Antibody recognition of a DUF4288 protein

The target is a DUF4288 domain-containing protein from Kangiellaceae, possibly just one domain of it. The binder is an antibody Fv.

Target sequence: MKVFVIETHLLGGEQDHGVFECQENAQKYIEQNDSLHGSPEVLQLTVIGHIEQIGVVYAASSYDAEQDLLFFESVYGNRDDAQQAAGANGLVLRRKIIKKSDF

Starting binder: VH: EVQLVESGGGLVQPGGSLRLSCATSGYTFDFYGIHWMRQAPGKGLEWVAGINLVVNIPSHNQRFMDRFTISVDKSTSTAYMQMNSLRAEDTAVYYCARRPVYFRSYPLSAFDVWGQGTLVTVSS VL: DIQMTQSPSSLSASVGDRVTITCRASQDISKYLNWYQQKPGKAPKLLIYYASSLQSGVPSRFSGSGSGTDYTLTISSLQPEDFATYYCQQSYKTPITFGQGTKVEIK

Co-folded model of the target and the binder:
């Protein structure tokens, strides 16, 4: 299963602009949000692992203690695979997929 | 607009204590790091302490760790630094600054927004 | 700890000059090197992050380069508002460390 996310140079909370079902709606989000700086673009991801709930994915980021930074890993169909990718000190975010009809 | 505002500086005697505050607004506090730097009069910048609020993991400059401690109140989006056993050489302007800590494709790992600073003077 | 050494400590220049400031790290920092500008009585302002990436709103006359241990900030044509102190800073490992600063003054 494929999903679409927005890549920006603004990290932290603003970097999480949702998970889209289709590329067109992710692109419309960029066009409608003038506050997205840093040459925003749509990134296509393959959802990894068993899908636990239709319309829900889990975004995982791992933590590097030496740099004190989080690094995005991928999107996963279930929390256990996301948590394994994130590790003990990483971040797992449950995200509802923004459907084509919702936009 | 993103803003960081320091407060709590002032005149204190050697051996005294102060608690600095860094009130933040205009962004999601819990998704960033927040750090304290200091600058003695006519001197350069020095990192004191920080906390990565995504993972709630603090880091302290070992030079100051036992005297200076960072903490936060997420409900008020405010960071603090408790300063104890103050010495004349701790006289400085103290700044708080935000640090993006999430790294996807483009590594922004810098202090991108700073407060105006608060002056701490340690003197008899 | 990673020590950051800036050169020169100060320089005098005229409006329109090309200014180059160097920063050397005591070990490889893999481009985790940032540059800040500070004017008297003001907080530092981020100019360059990740060695060469220009922060939003910073004029294009500022540029950064380097890798490994050696990094450079260049101002291609110095303007009146660029007279300030410049700091490099590594974010590769804690403790986070700054260079000692470079003061750019009017000639």
């Amino acid at each position: 299963m494929k999903v679409f996310v927005i890549e920006t140079h603004l990290l932290g909370g603003e970097q999480d602009h949702g998970v889209f079902e289709c590329q067109e709606n992710a692109q419309k989000y960029i066009e409608q949000n003038d506050s997205l700086h840093g040459s925003p673009e749509v990134l296509q991801l393959t959802v990894i692992g068993h899908i636990e709930q239709i319309g829900v994915v889990y975004a995982a980021s791992s933590y590097d203690a030496e740099q004190d930074l989080l690094f995005f890993e991928s999107v996963y169909g279930n929390r256990d695979d996301a948590q394994q990718a994130a590790g003990a000190n990483g971040l797992v975010l449950r995200r509802k997929i923004i459907k084509k009809s919702d936009f | 607009e993103v803003q960081l505002v320091e407060s709590g500086g002032g005149l204190v005697q050697p051996g005294g204590s102060l608690r600095l505050s860094c009130a933040t607004s205009g962004y999601t506090f819990d998704f960033y790091g927040i750090h304290w730097m200091r600058q003695a009069p006519g001197k350069g910048l020095e990192w004191v302490a920080g906390i990565n609020l995504v993972v709630n993991i603090p880091s302290h400059n070992q030079r100051f760790m036992d005297r200076f401690t960072i903490s936060v109140d997420k409900s008020t989006s405010t960071a603090y630094m408790q300063m104890n056993s103050l010495r004349a050489e701790d006289t400085a302007v103290y700044y708080c600054a935000r640090r993006p800590v999430y790294f996807r494709s483009y590594p922004l790992s810098a202090f991108d927004v700073w407060g105006q600073g608060t002056l701490v003077t340690v003197s008899s | 700890d990673i020590q950051m050494t800036q050169s020169p400590s100060s320089l005098s220049a005229s409006v329109g000059d090309r200014v180059t400031i160097t920063c050397r790290a005591s070990q490889d920092i893999s481009k985790y090197l940032n540059w800040y500008q500070q004017k008297p009585g003001k907080a530092p302002k981020l100019l360059i992050y990740y060695a060469s990436s220009l922060q939003s709103g910073v004029p294009s006359r500022f540029s950064g380069s380097g890798s490994g241990t050696d990094y450079t900030l260049t101002i291609s044509s110095l303007q009146p508002e660029d007279f300030a102190t410049y700091y490099c800073q590594q974010s590769y490992k804690t403790p986070i460390t700054f260079g000692q600063g470079t003061k750019v003054e009017i000639k």

The site combines strand residues, including Glu7 and Asp68 to Phe72, with loops around Leu11 and Gln67. Binder residues carry H: (heavy chain) or L: (light chain), target residues are unprefixed, and each chain is numbered sequentially. All structures and outcomes are computed predictions, untested by experiment.

The first variant combines H:Y32P, H:F103W and L:Y32L. Originally, H:Tyr32 hydrogen-bonds to Glu14 and touches Leu11, H:Phe103 pairs its backbone with Leu70 and Phe72, and L:Tyr32 hydrogen-bonds to Gln67. Compared with the start, predicted affinity falls sharply. The variant cannot be placed reliably, so contacts offer no explanation.

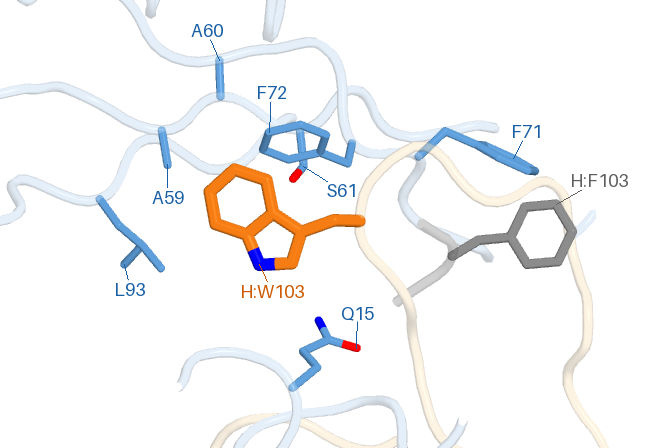
H:F103W laid onto the earlier pose near Ser61, Phe71 and Phe72, with the old side chain gray, the new orange and target residues blue. Throughout, dashed lines are the polar contacts of just the one model drawn; the text goes by what most predictions agree on, which may be fewer bonds.

H:T28S, H:F103V and L:Y92E alter a threonine grazing Glu14, the backbone-paired phenylalanine, and a tyrosine grazing Glu66 and Gln67. Modelled binding improves, and all three are kept. H:Val103 retains the pairing and packs against Leu69 and Phe71, L:Glu92 hydrogen-bonds to Gln67, and H:Ser28 has no steady contact here. Valine's preference for extended strands may help.

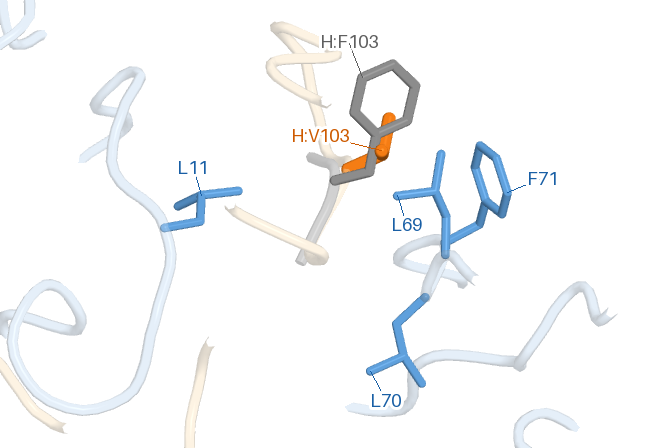
H:F103V beside Leu69, Leu70 and Phe71.

L:S53N changes a residue with no steady contact, and L:T94I one whose backbone now bonds to Glu66. Binding is predicted to be stronger, and both carry forward. L:Ile94 keeps that bond and adds packing against Asp68, the likelier cause since L:Asn53 makes no lasting contact.

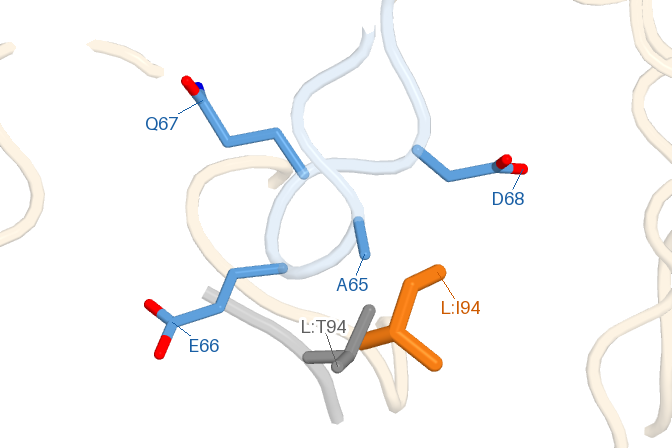
L:T94I beside Glu66 and Asp68.

H:S105D, H:Y106D and H:D112A replace a serine hydrogen-bonded to Glu7, a tyrosine resting on Glu7 and His9, and an aspartate brushing Leu10. Against the best design so far, this variant loses predicted affinity. H:Asp105 puts negative charge beside Glu7, probably repelling it, and the other two positions lose contact.

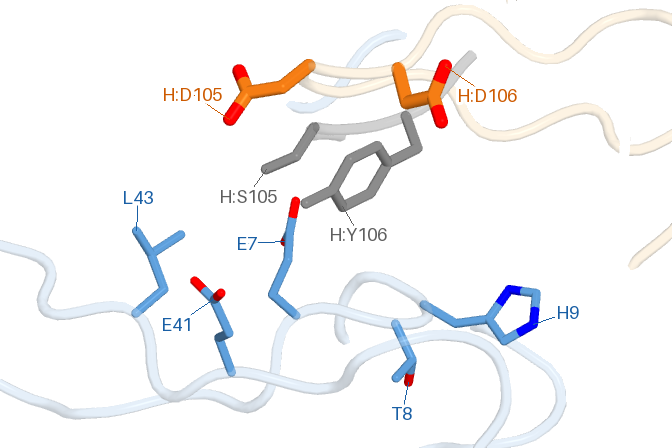
H:Y106D and H:S105D near Glu7 and His9.

H:S105T and H:Y106I revisit that serine and tyrosine, while H:P107G removes a proline lacking steady contact. The model indicates improved binding, and this becomes the best design so far. H:Thr105 keeps the Glu7 bond, H:Ile106 lies against His9, and H:Leu108 gains a backbone bond to His9 and packing on His37. Glycine's flexibility may let the loop settle there.

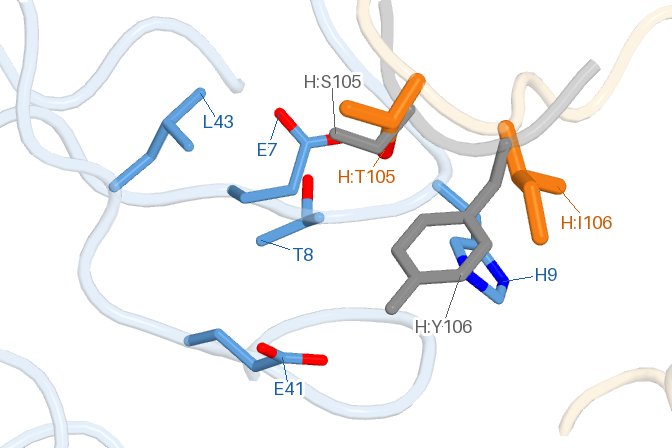
H:Y106I and H:S105T near Glu7 and His9.

H:P100F, H:V101W and L:Y49T enlarge a proline on Leu10 and a valine on Leu69, and shorten a framework tyrosine touching His9 and His37. Expected binding is much weaker. H:Phe100 and L:Thr49 meet Leu11 instead, and H:Trp101 packs on Leu70, keeping valine's backbone bond there. The larger rings may disturb the fit, and the tyrosine's hydrogen bond to His9 is lost.

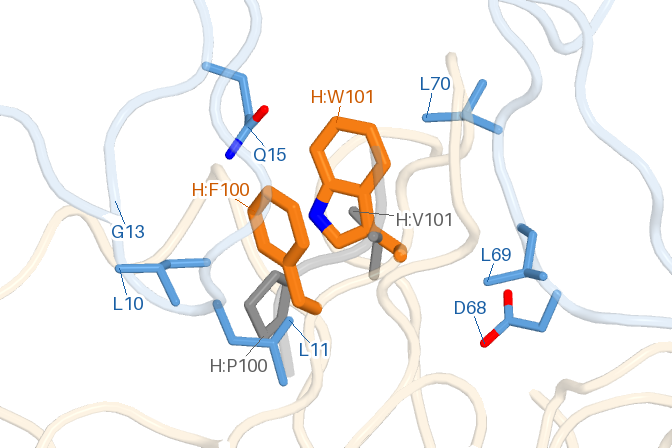
H:V101W and H:P100F near Leu10, Leu11, Leu69 and Leu70.

Next come H:R99S, L:Y32I and L:Y49V. H:Arg99 forms a salt bridge with Asp68 and bonds to the Gln67 and Asp68 backbone, while the tyrosines touch Gln67 and the two histidines, respectively. Relative to the best design so far, computed affinity drops steeply. The pose shifts, H:Ser99 loses contact, L:Ile32 only grazes Gln67, and L:Val49 meets Leu10 and Leu11. Several anchors seem to go at once.

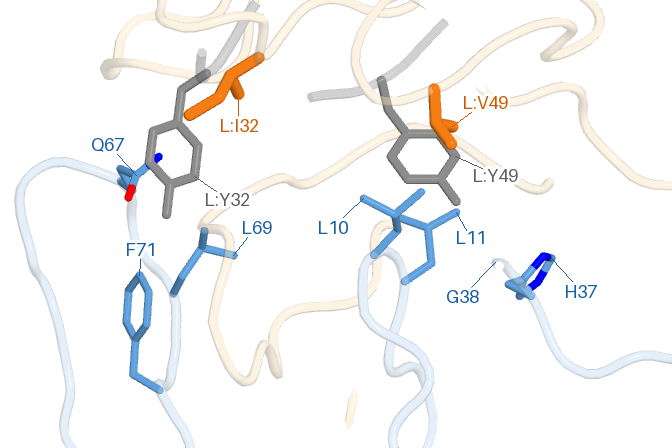
L:Y49V and L:Y32I near Leu10, His37 and Gln67.

H:V101S, H:I106G and H:L108Y replace hydrophobic side chains touching Leu69, His9 and His37, respectively. The model points to severely impaired binding. H:Ser101 retains only its backbone bond, H:Gly106 loses contact, and H:Tyr108 no longer pairs with His9. Lost packing probably contributes.

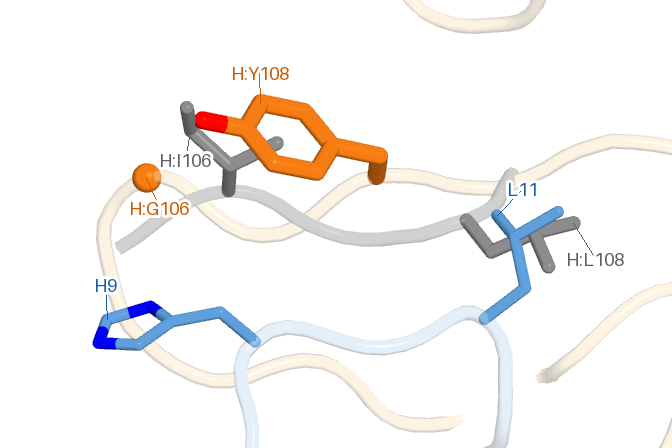
H:L108Y and H:I106G near His9 and Leu11, with the old binder laid onto the new pose.

H:S28T, H:V101S and H:V103F alter a serine that now hydrogen-bonds to Glu14, and the valines against Leu69 and Phe71. Predicted binding is far weaker. H:Phe103 keeps the backbone pairing and touches both Leu69 and Phe71, but H:Thr28 loses Glu14 and H:Ser101 loses Leu69. Backbone pairing alone appears insufficient.

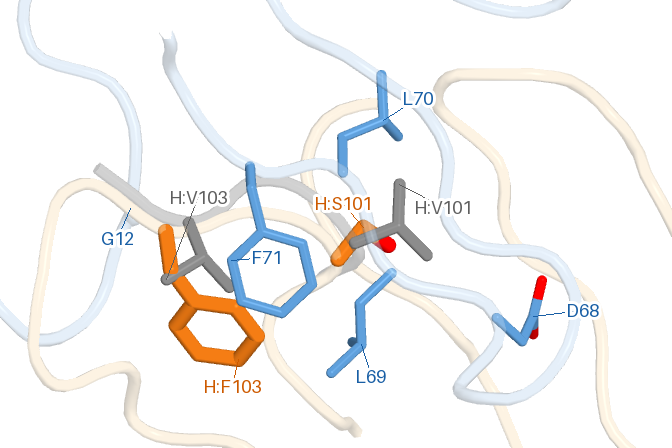
H:V103F and H:V101S beside Leu69, Leu70 and Phe71.

H:S28R, H:S109H and L:K93R change the serines at Glu14 and Leu69, and a lysine skimming Glu66. The variant shows a large predicted loss of affinity. Although L:Arg93 forms a salt bridge with Glu66 and H:His109 still touches Leu69, H:Arg28 merely brushes Glu14. Opposite charge may not replace serine's hydrogen bonds, though contacts hardly explain so large a loss.

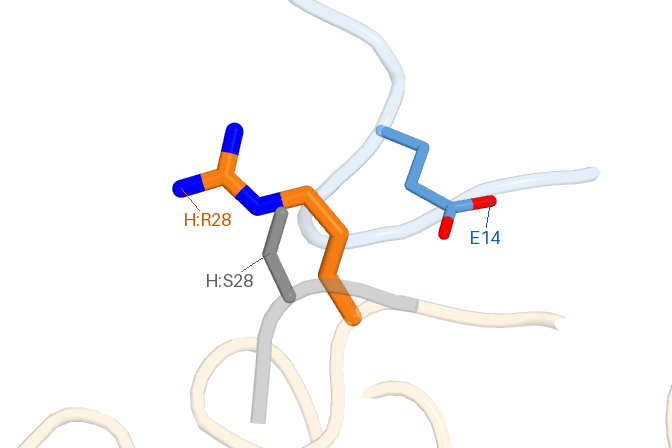
H:S28R near Glu14.

H:Y102W and L:Y32F replace a tyrosine that touches Leu11 and hydrogen-bonds to Ser61, and another resting on Gln67. Modelled binding is greatly impaired. H:Trp102 still bonds to Ser61 but trades Leu11 for Leu70 and Leu91, while L:Phe32 adds Leu69 and Phe71. H:Leu108 loses its His9 bond, suggesting that the new packing displaces the loop.

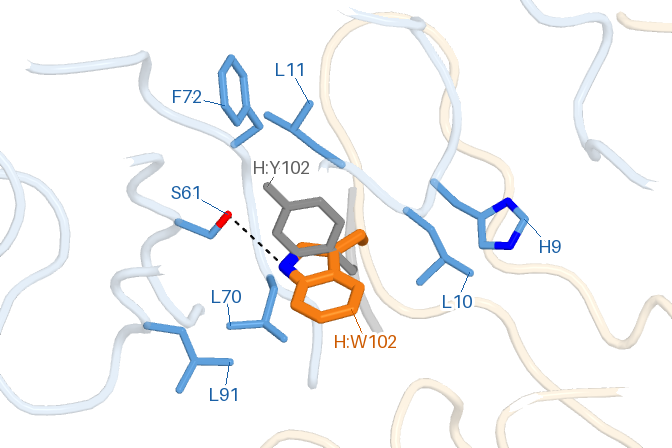
H:Y102W among Leu11, Ser61, Leu70 and Leu91.

H:R99K, H:R104I and L:S91N change the arginine at Asp68, another arginine, and a serine grazing Gln67. H:Arg104 forms a salt bridge with Glu7, bonds to the Ile6 backbone and packs against Val5, Leu11, Leu43 and Phe72. Binding is expected to be weaker. L:Asn91 gains a bond to Gln67, but H:Ile104 offers only packing and H:Lys99 scarcely reaches Asp68. Arginine's reach and multiple hydrogen-bond donors probably matter beyond its charge.

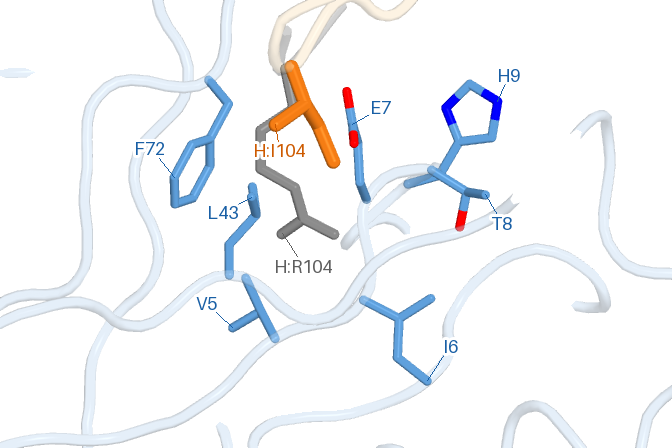
H:R104I near Val5, Glu7, Leu43 and Phe72.

H:Y32H and H:D112I replace the tyrosine bonded to Glu14 and the aspartate brushing Leu10. Predicted affinity falls below that of the best design so far. H:His32 only skims Glu14, H:Ile112 loses contact, and H:Ser28 also loses a Glu14 bond. Histidine may be too short to hold this loop.

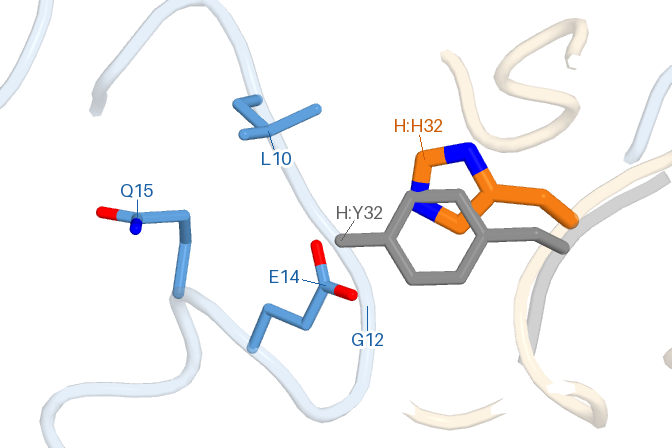
H:Y32H near Leu10 and Glu14.

H:F31Y, H:S59G and H:D112N alter a ring lying on Gly13 and light contacts with Asp68 and Leu10. The model reports impaired binding. H:Asn112 packs against Leu11, but H:Tyr31 and H:Gly59 have no steady contact. Losing the ring's seat on glycine is one plausible cause.

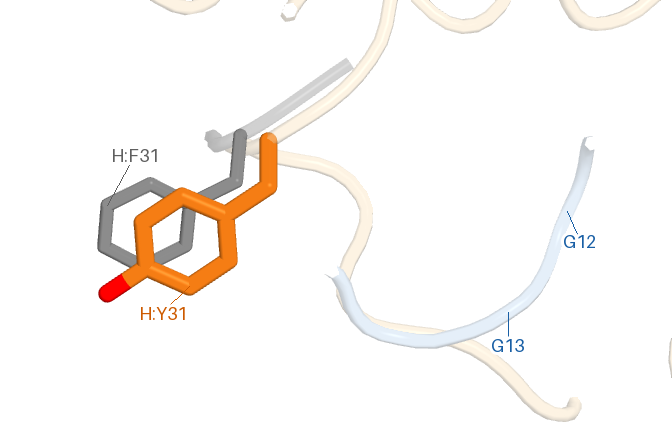
H:F31Y near Gly12 and Gly13.

H:R99F, H:I106P and L:S91L replace the arginine at Asp68, the isoleucine on His9 and the serine near Gln67. Computed binding is much weaker. H:Phe99 keeps only packing with Leu69, and H:Pro106 leaves His9. A new backbone bond from L:Leu91 to Gln67 apparently cannot compensate.

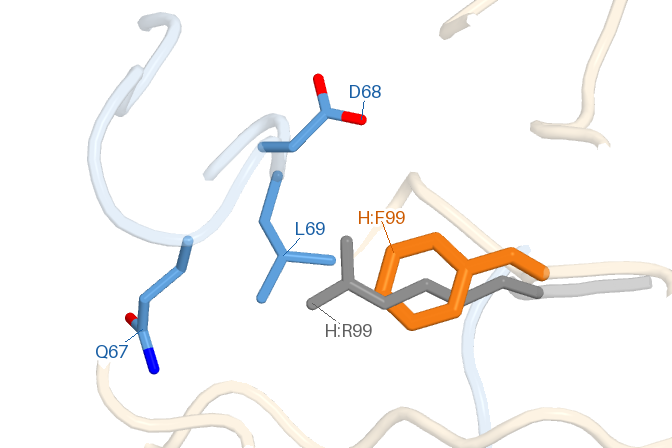
H:R99F beside Gln67, Asp68 and Leu69.

H:V101A, H:Y102D and L:S56Y change the valine on Leu69, the tyrosine at Leu11 and Ser61, and a serine grazing His37. Predicted affinity drops heavily. L:Tyr56 packs on His37, but H:Ala101 loses Leu69 and H:Asp102 touches only Leu70. Burying a carboxylate among these hydrophobic residues is probably costly.

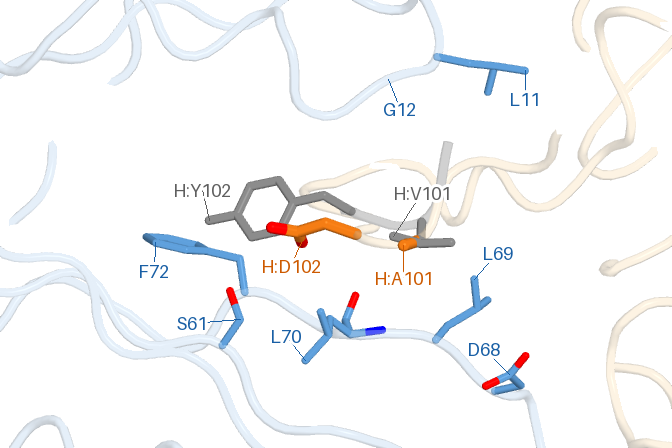
H:Y102D and H:V101A near Leu11, Ser61, Leu69 and Leu70.

H:S28T, H:G107F and H:S109G alter the serine at Glu14, the glycine skimming His9 and the serine on Leu69. The model shows strongly impaired binding. H:Thr28 again loses Glu14, H:Phe107 only brushes His9 and Leu11, and H:Gly109 nearly loses Leu69. The loop may need a small residue at H:107.

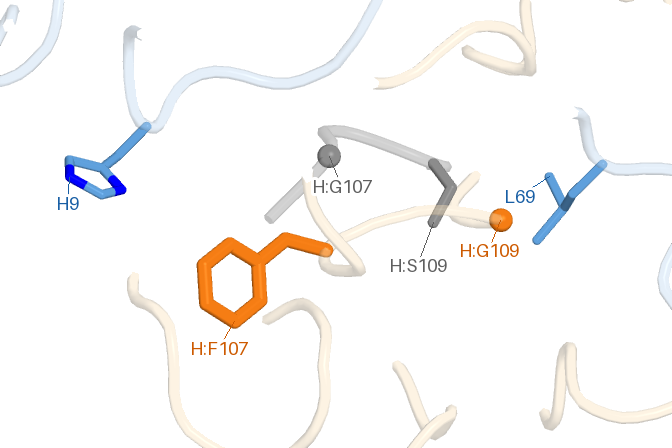
H:G107F and H:S109G near His9 and Leu69.

The best design overall is the fifth variant, with a confidently modelled interface and predicted binding far stronger than the start. It carries H:T28S, H:F103V, H:S105T, H:Y106I, H:P107G, L:S53N, L:Y92E and L:T94I.

Final binder: VH: EVQLVESGGGLVQPGGSLRLSCATSGYSFDFYGIHWMRQAPGKGLEWVAGINLVVNIPSHNQRFMDRFTISVDKSTSTAYMQMNSLRAEDTAVYYCARRPVYVRTIGLSAFDVWGQGTLVTVSS VL: DIQMTQSPSSLSASVGDRVTITCRASQDISKYLNWYQQKPGKAPKLLIYYASNLQSGVPSRFSGSGSGTDYTLTISSLQPEDFATYYCQQSEKIPITFGQGTKVEIK

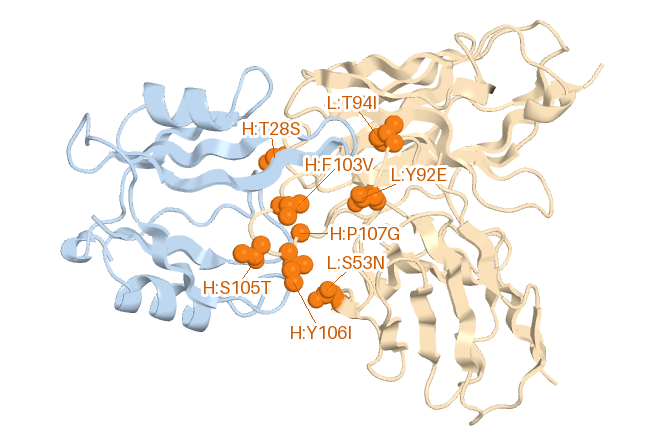
The final complex, with the target pale blue, the binder pale orange and changed side chains as orange spheres.

Because changes came in groups, individual preferences remain inferences. The predictions favor a third heavy-chain loop that pairs with Leu70 and Phe72 through H:Val101 and H:Val103, with H:Tyr102 reaching Leu11 and Ser61. Arginines at H:99 and H:104 meet Asp68 and Glu7, assisted at Glu7 by a neutral hydroxyl at H:105. Isoleucine, glycine and leucine at H:106 to H:108 suit the surface around His9.

Around this core, the predictions favor H:Ser28 and H:Tyr32 bonding to Glu14, H:Phe31 on Gly13, L:Tyr49 at His9 and His37, L:Tyr32 and L:Glu92 at Gln67, and L:Ile94 against Asp68. They argue against negative charge beside Glu7 or at H:102, shrinking H:Val101, bulkier rings at H:100 to H:102, and giving up either arginine.